# Mutations in an antibody Fv directed against a cyanobacterial response regulator

Target, a two-component system response regulator from Cyanophyceae: MSNLVSKSFLLLVEDSDEDFTAFLRFSQPFLKEHSVKRCRNGEETIQFLERVETAPYSDISRFPTVIILDLNLSGVDGREILIRIQENPQWQKIPTLIFSSSNDPRDINFCYQHGAKSYILKPMDISHLKKTIQMLWEYWFNIVVLPSK

Starting Fv, heavy- and light-chain variable domains: VH: QVQLVQSGAEVKKPGSSVKVSCKASGGFFAPYAISWVRQAPGQGLEWMGGILPVLDTTNYAQKFQGRVTITADESTSTAYMELSSLRSEDTAVYYCARQYSEFIKPPFADGSYIDIWGQGTTVTVSS VL: QSALTQPASVSASPGQSITISCTGTSSNIGGGYSVSWYQQHPGKAPKLLIFDVSNRPSGVSHRFSGSKSGNTASLTISGLQAEDEADYYCSSVDSNNRLVFGTGTKVTVL

Computed backbone of the complex, before any changes:
Amino acid sequence: MSNLVSKSFLLLVEDSDEDFTAFLRFSQPFLKEHSVKRCRNGEETIQFLERVETAPYSDISRFPTVIILDLNLSGVDGREILIRIQENPQWQKIPTLIFSSSNDPRDINFCYQHGAKSYILKPMDISHLKKTIQMLWEYWFNIVVLPSK
Amino acid sequence: QVQLVQSGAEVKKPGSSVKVSCKASGGFFAPYAISWVRQAPGQGLEWMGGILPVLDTTNYAQKFQGRVTITADESTSTAYMELSSLRSEDTAVYYCARQYSEFIKPPFADGSYIDIWGQGTTVTVSS
Amino acid sequence: QSALTQPASVSASPGQSITISCTGTSSNIGGGYSVSWYQQHPGKAPKLLIFDVSNRPSGVSHRFSGSKSGNTASLTISGLQAEDEADYYCSSVDSNNRLVFGTGTKVTVL
């Protein structure tokens, strides 16, 4: 379809415009080659993944390379999103990383038990937040080898 | 709920510059692109350029390259468009506009459209 | 660079349907890039009618519909009403990620 949807991208599930803005600002070195798709909640996320799945001649390069999921969405939406992704045979192939302010061991254990590939605690300090976001991009887009199709 | 409020009308002489401001009220604008579009009397809409403030990246229409400078101040949620070397043909209403893009990559991506328009700023260039 | 081509004017009687064409190139509309449509009443700022070829934002009447084929996008206004008398502009994004507007169409309700 569009040349823009054929490029690799990161799916960020985040309802805070402030947190989204910070994420986007520190993603800048990677946006020449990649892009960011933001969903604000579980409904938007599921609808987007369904849209990609139903597109004619859809392949894995049109799904996001990685999903970054904030658990602290309105309500309990983040944990349910993880479960729904892992229940879908196509969607479970996309690495889902948790990016959360929660350090509760129950949340951490739950996410790993349900297929999260990483649980990343959001740094409160700006310099660490920048480093974390840039290392996340470097690792998943420049170092990790993922299945192509 | 987000409104774009522009600075007032200006009367300018040929050869001078004009700087129009555009303040976002009732919302956070930093992750959205801000575009500038002008309309001469009795004429159509003409895109001049835009900025993605969070990344401080700009894209300009070829026609205005070298004469237009678009900037933003995130702390005040205000964007600016400065047009230099004014001519009588620059007499127009100048709109700022918030631009949505489904995929974020500088400068803009597919799915891009304008969802919020400012009220417009009339600039008259006359001797 | 080049504006998208629209007819200068279209007119019809109340209740009729009209279609406004918007023709671009393979560098914009024909390249799979998005199309949007704007309505502008005299003395007012433009208003979004259609985005991403065929989607209506909340509050826009179902009488407005959009489509695209090849290098040409179309806006259809069904059940034409007096308040539809306005200028209509299409817009797309080109291969250099720049917005481009159509030449504009004045719709007259007879």

The site spanned a helical surface of the target, including Phe20, Thr21, Leu24, Arg25 and Gln28, and neighboring strands bearing Phe9, Val36 and Lys37. Heavy-chain CDR-H1 and CDR-H2 lay against the helical surface, while CDR-H3 reached the strands. Residues are numbered sequentially along each chain.

All structures and outcomes were computed, and none was tested experimentally. Each design was made from, and compared with, the best one so far, called the template.

## Heavy-chain Pro31→Glu and Val54→Trp

This pair was predicted to bind more tightly than the starting Fv. In CDR-H1, Glu31 kept the proline's contact with target Phe20 and added salt bridges to Arg38 and Arg40, a plausible benefit of placing an acid beside two arginines. In CDR-H2, Trp54 still touched target Thr21 and Leu24, and met Arg25 through a backbone hydrogen bond instead of packing. Both mutations entered the template.

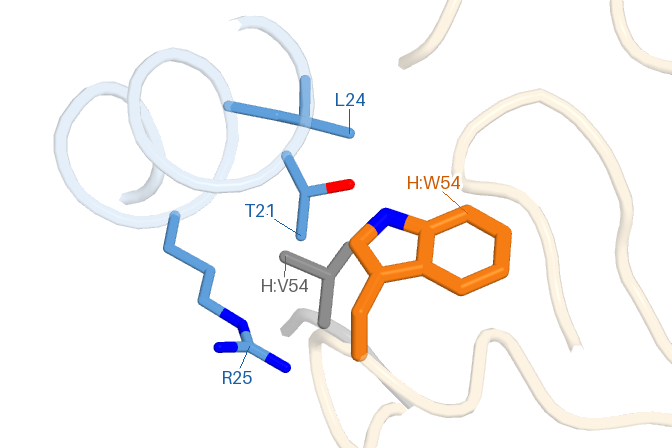
Heavy-chain Val54→Trp beside target Thr21, Leu24 and Arg25, with the old side chain gray, the new one orange and target residues blue. Each close-up shows one of several predicted models, with close polar atoms joined by dashes; the discussion ignores those that don't recur across predictions.

## Heavy-chain Pro106→Ala

The modelled interface improved with alanine at this CDR-H3 position. Both residues packed against target Leu31, but Ala106 also formed a backbone-to-backbone hydrogen bond with it. Proline lacks an amide hydrogen and restricts the backbone, so its removal probably allowed the bond. Ala106 was carried forward.

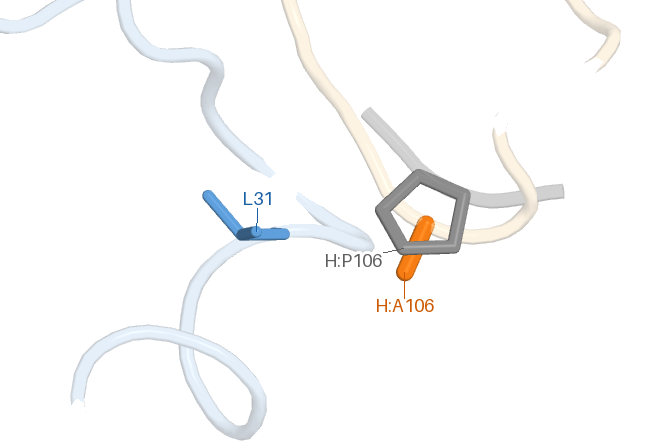
Heavy-chain Pro106→Ala beside target Leu31.

## Heavy-chain Trp54→Val

Restoring valine left predicted binding about the same. In this template, Trp54 packed only on target Thr21, whereas Val54 reached Thr21 and Leu24 and made a backbone hydrogen bond to Arg25. The large ring thus seemed dispensable, suggesting that Glu31 had supplied the first design's gain. The template kept Trp54.

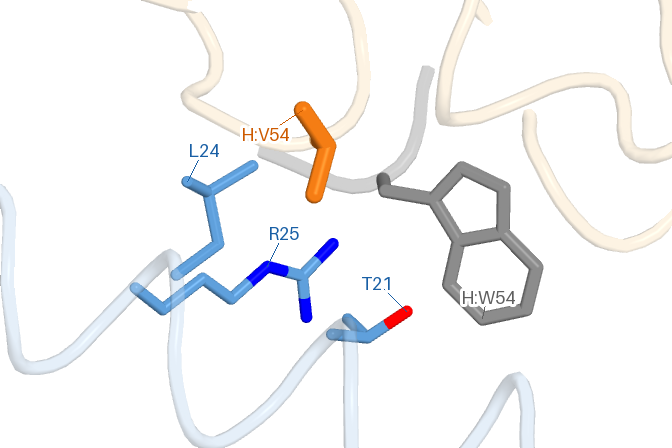
Heavy-chain Trp54→Val with target Thr21, Leu24 and Arg25.

## Heavy-chain Glu102→Lys and light-chain Ser34→Phe

Together, these mutations were predicted to destabilize the complex severely, and no reliable binding orientation emerged. Glu102 in CDR-H3 had formed salt bridges with target Lys37 and Arg51, so lysine would be expected to replace attraction with repulsion. Ser34 in CDR-L1 had made no consistent contact, although a bulky phenylalanine there could also have contributed. Neither was kept.

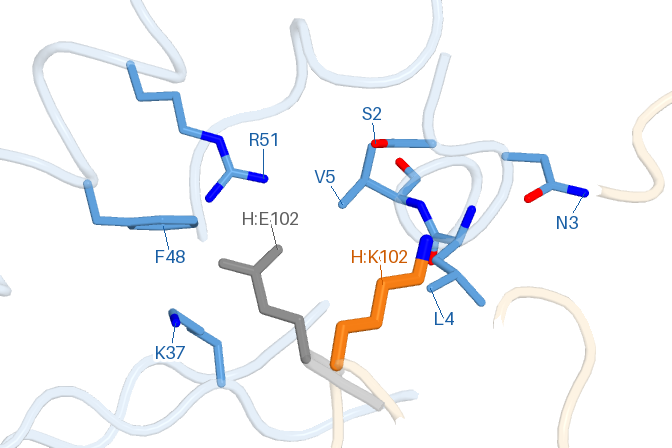
Heavy-chain Glu102→Lys, overlaid on the template's pose, near target Lys37, Phe48 and Arg51.

## Heavy-chain Trp54→Val and light-chain Val35→Tyr

Tighter binding was predicted for this combination, which became the template. Val54 packed on target Leu24 and made the backbone hydrogen bond to Arg25. Light-chain position 35, in CDR-L1, had no stable target contact with either side chain. Because Val54 alone had been neutral, Tyr35 probably helped indirectly, perhaps by supporting nearby loops. Heavy-chain Leu55 and Phe103 gained contacts with target Leu24 and Ile60, respectively.

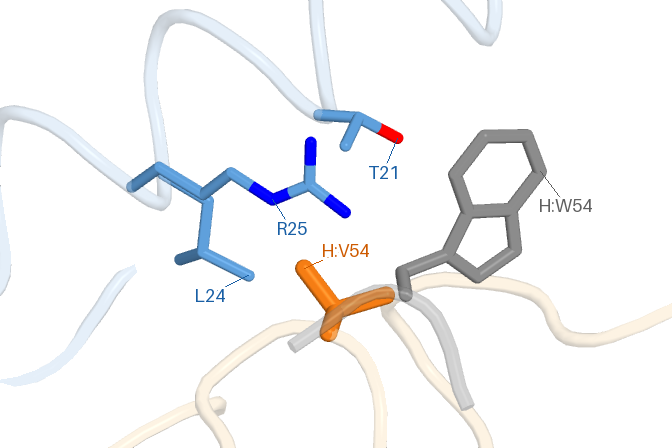
Heavy-chain Trp54→Val near target Thr21, Leu24 and Arg25.

## Heavy-chain Glu31→Asp and Ile104→Phe

The modelled interface deteriorated sharply with these mutations, and both were discarded. The shorter Asp31 retained the salt bridge to target Arg40 but lost Arg38 and Phe20, suggesting that reach mattered as well as charge. In CDR-H3, Phe104 preserved the isoleucine's packing on target Phe20 and Leu24 and its backbone bond to Val36. Any cost of the ring was not apparent from its contacts.

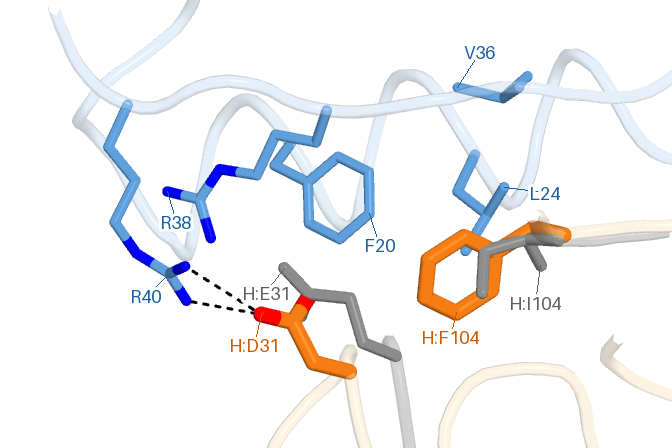
Heavy-chain Ile104→Phe and Glu31→Asp with target Phe20, Leu24, Val36, Arg38 and Arg40.

## Heavy-chain Phe103→Leu and light-chain Tyr33→Leu

This design was predicted to bind more weakly, in a shifted orientation. Phe103 in CDR-H3 had packed among target Val5, Phe9, Lys37, Phe48 and Ile60. Leucine touched only Phe9, Ser35 and Lys37, probably filling this largely hydrophobic patch less well. In CDR-L1, Leu33 lost the tyrosine's contacts with target Leu4 and Asp59. The template was retained.

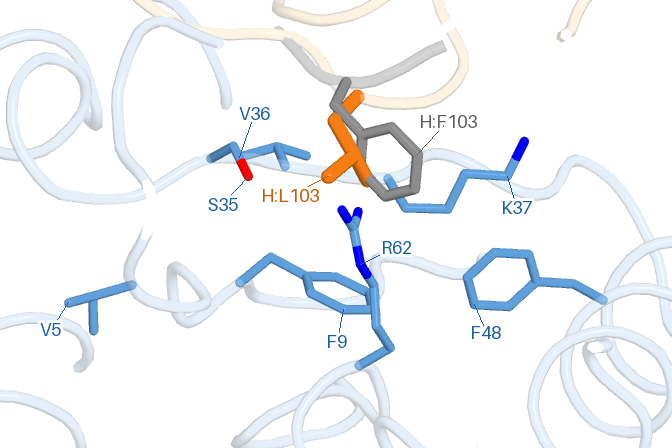
Heavy-chain Phe103→Leu among target Val5, Phe9, Ser35, Lys37 and Phe48.

## Heavy-chain Ala30→Ser, Leu55→Ala, Phe103→Gly and Lys105→Ala

These mutations were predicted to destabilize the complex greatly, leaving its arrangement uncertain. In the template, Ala30 had touched target Phe20, Leu55 had packed on Leu24 and Gln28, Phe103 had occupied the hydrophobic patch, and Lys105 had rested on Ser35. Stripping nonpolar surface from all three heavy-chain loops probably removed too much packing, though no single mutation could be blamed. None was adopted.

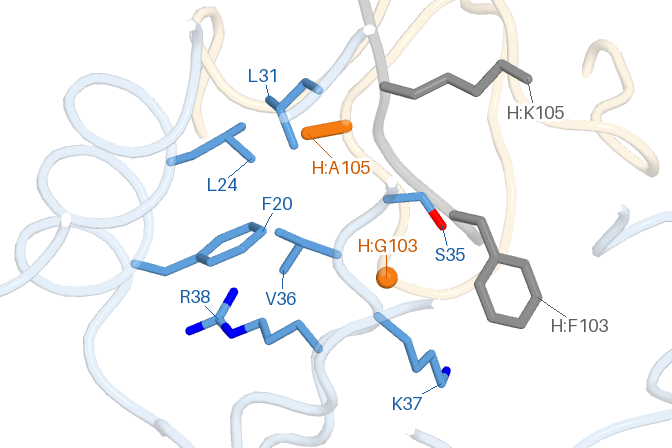
Heavy-chain Phe103→Gly and Lys105→Ala, overlaid on the template's pose, near target Leu31, Ser35, Val36 and Lys37.

## Heavy-chain Asp110→Leu and light-chain Tyr33→Phe

Predicted binding was essentially unchanged by this pair. Leu110 in CDR-H3 only grazed target Leu4, where the aspartate had made no lasting contact. Phe33 lost the tyrosine's packing on target Leu4 and Asp59, while heavy-chain Lys105 gained a hydrogen bond to the backbone of target Lys32. These changes may have been minor or offsetting, and the template stood.

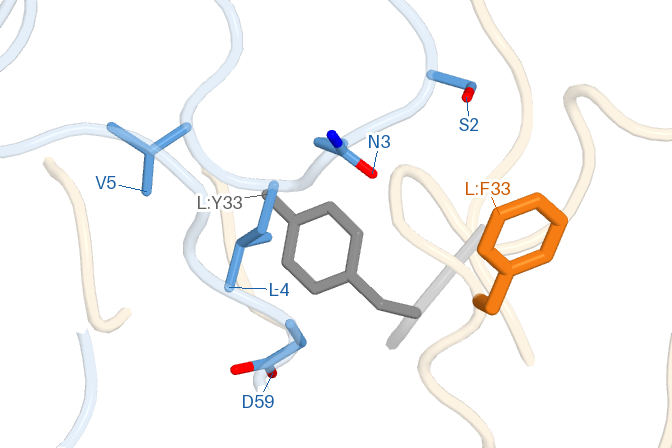
Light-chain Tyr33→Phe near target Leu4 and Asp59.

## Light-chain Asn28→Asp

The modelled interface neither improved nor deteriorated appreciably. Neither residue at this CDR-L1 position engaged the target consistently, so the added charge apparently had no partner. The mutation was not adopted here.

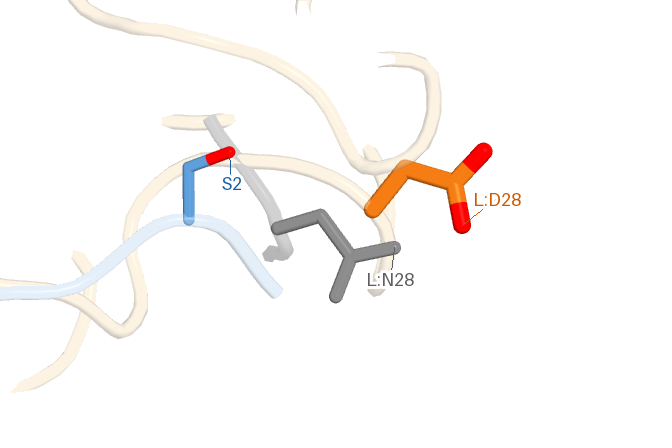
Light-chain Asn28→Asp with target Ser2.

## Light-chain Tyr33→Glu

Glutamate was predicted to bind about as well as tyrosine, which stayed in the template. Packing on target Leu4 and Asp59 gave way to glancing contacts with Ser58 and Asp59. This tolerance suggested that the ring contributed little, and that heavy-chain Phe103→Leu was the likelier cause of the loss seen alongside Tyr33→Leu.

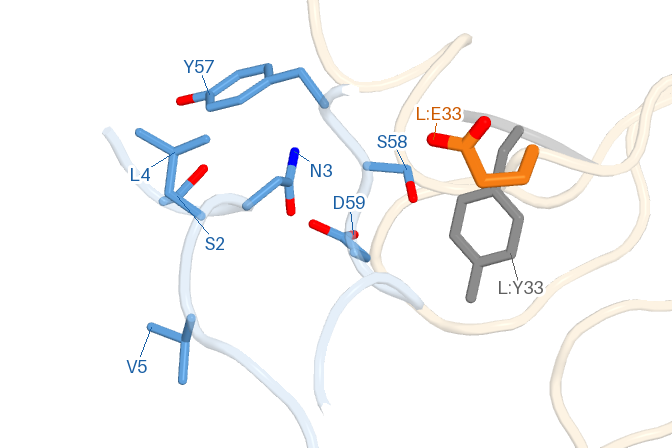
Light-chain Tyr33→Glu near target Leu4, Ser58 and Asp59.

## Heavy-chain Leu55→Glu and Ile104→Trp

Much weaker binding was predicted for this design, which was set aside. Glu55 in CDR-H2 still touched target Gln28 but lost the backbone hydrogen bond to it and the packing on Leu24, a nonpolar partner poorly suited to a carboxylate. Trp104 kept the isoleucine's contacts and added packing on target Val36, while neighboring Lys105 lost target Ser35. The bulky ring may have disturbed the loop, but its effect was not isolated.

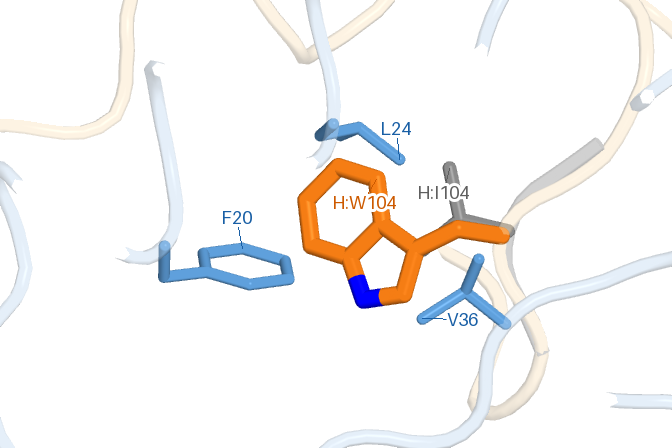
Heavy-chain Ile104→Trp against target Phe20, Leu24 and Val36.

## Heavy-chain Ser101→Leu and Glu102→Asp, light-chain Asn28→Asp and Asn55→Glu

This set was predicted to stabilize the complex and became the template. Asp102 kept the salt bridge to target Lys37 but no longer reached Arg51. That arginine instead paired with light-chain Glu55 in CDR-L2, where asparagine had made no steady contact. Giving each basic residue its own acidic partner may explain the gain. Leu101 and Asp28, like their predecessors, lacked stable target contacts, although indirect effects remained possible.

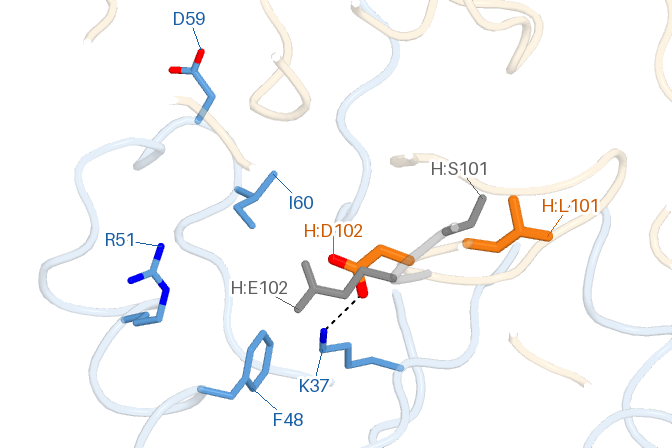
Heavy-chain Glu102→Asp and Ser101→Leu near target Lys37, Phe48 and Arg51.

## Heavy-chain Phe103→Trp and Lys105→Arg

With these larger CDR-H3 side chains, the modelled interface deteriorated markedly, and neither was kept. Trp103 touched target Phe9, Lys37 and Phe48, as phenylalanine had. Arg105 retained target Ser35 and also packed against Lys7. Crowding by the indole or repulsion from that lysine was conceivable, but the contacts did not account for so large a loss.

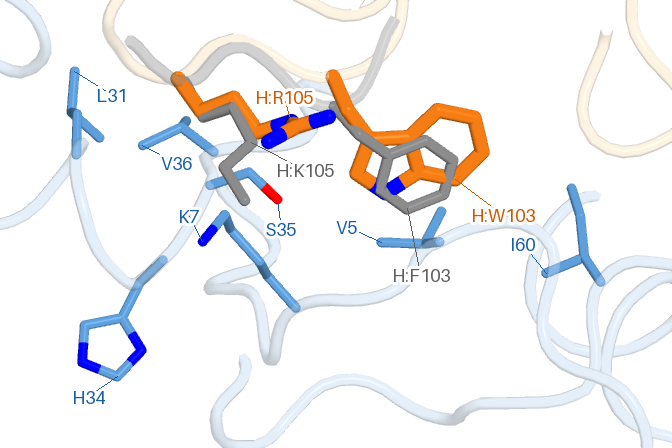
Heavy-chain Phe103→Trp and Lys105→Arg near target Val5, Lys7, Ser35 and Val36.

## Heavy-chain Ala30→Trp and Val54→Thr

The resulting Fv was predicted to bind more weakly and did not replace the template. Ala30 in CDR-H1 had packed on target Phe20 and Thr21, whereas Trp30 touched Asp17 instead. Neighboring Glu31 lost its packing on target Arg38 and approached the like-charged Asp17, suggesting that the ring displaced the loop. Thr54 kept target Thr21 and the backbone bond to Arg25, exchanging packing on Arg25 for Leu24.

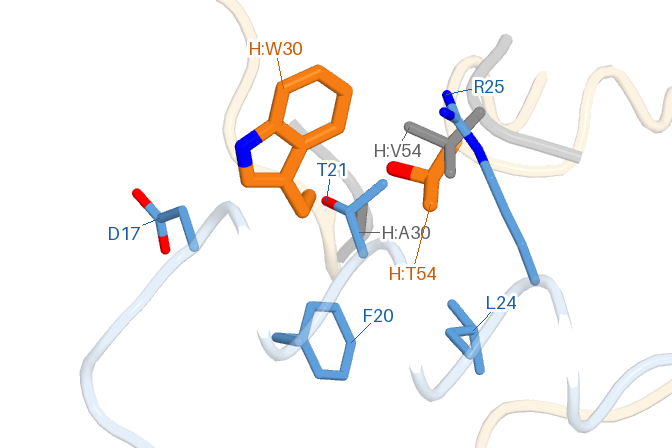
Heavy-chain Ala30→Trp and Val54→Thr with target Asp17, Phe20, Thr21, Leu24 and Arg25.

## Light-chain Ser27→Gly

This CDR-L1 mutation made little difference to predicted binding and was not retained. Serine had only brushed target Met1, and glycine made no persistent contact. Light-chain Tyr33 also lost target Tyr57, consistent with this edge of the interface contributing little.

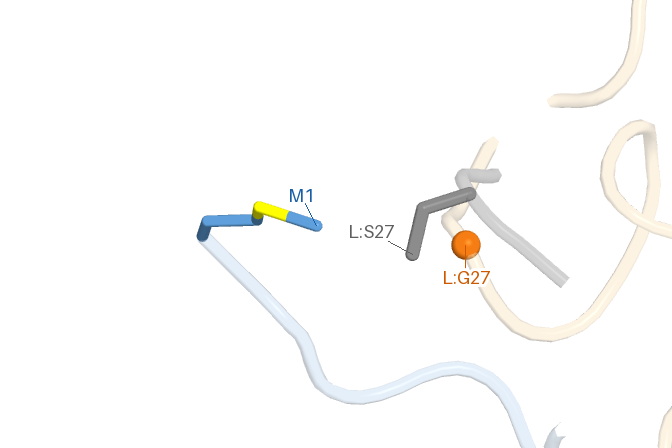
Light-chain Ser27→Gly beside target Met1.

## The final design and the target's preferences

The best design carried heavy-chain Pro31→Glu, Ser101→Leu, Glu102→Asp and Pro106→Ala, with light-chain Asn28→Asp, Val35→Tyr and Asn55→Glu. It was predicted to bind far more tightly than the starting Fv, and its interface was modelled with confidence.

Final sequence: VH: QVQLVQSGAEVKKPGSSVKVSCKASGGFFAEYAISWVRQAPGQGLEWMGGILPVLDTTNYAQKFQGRVTITADESTSTAYMELSSLRSEDTAVYYCARQYLDFIKAPFADGSYIDIWGQGTTVTVSS VL: QSALTQPASVSASPGQSITISCTGTSSDIGGGYSYSWYQQHPGKAPKLLIFDVSERPSGVSHRFSGSKSGNTASLTISGLQAEDEADYYCSSVDSNNRLVFGTGTKVTVL

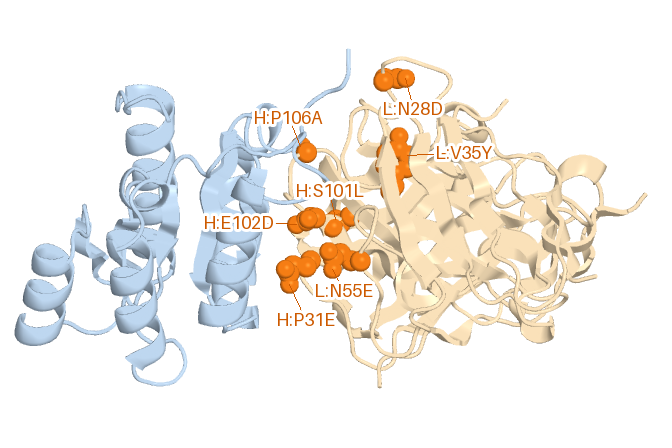
The final complex, with the target pale blue, the Fv pale orange and side chains that differ from the start shown as orange spheres.

The predictions favored acidic side chains facing the target's basic residues: heavy-chain Glu31 at Arg38 and Arg40, heavy-chain Asp102 at Lys37, and light-chain Glu55 at Arg51. Heavy-chain framework Glu74 also paired with target Arg25 but was never varied.

Between these charges, the favored heavy-chain residues were nonpolar: Phe103 against target Phe9 and Phe48, Leu55 and Ile104 against Leu24, and the small Ala30 against Phe20 and Thr21. Backbone hydrogen bonds joined heavy-chain Ile104 to target Val36 and Ala106 to Leu31, the latter favoring alanine over proline. Light-chain Tyr35 appeared to help indirectly, while heavy-chain position 54 and light-chain positions 27, 28 and 33 tolerated some substitution.

On the heavy chain, the predictions argued against lysine at 102, a shorter acid at 31, alanine or glutamate at 55, large rings at 30 or 104, and either shrinking or enlarging Phe103. Each of these was tested only alongside other mutations, so the individual penalties remained inferences.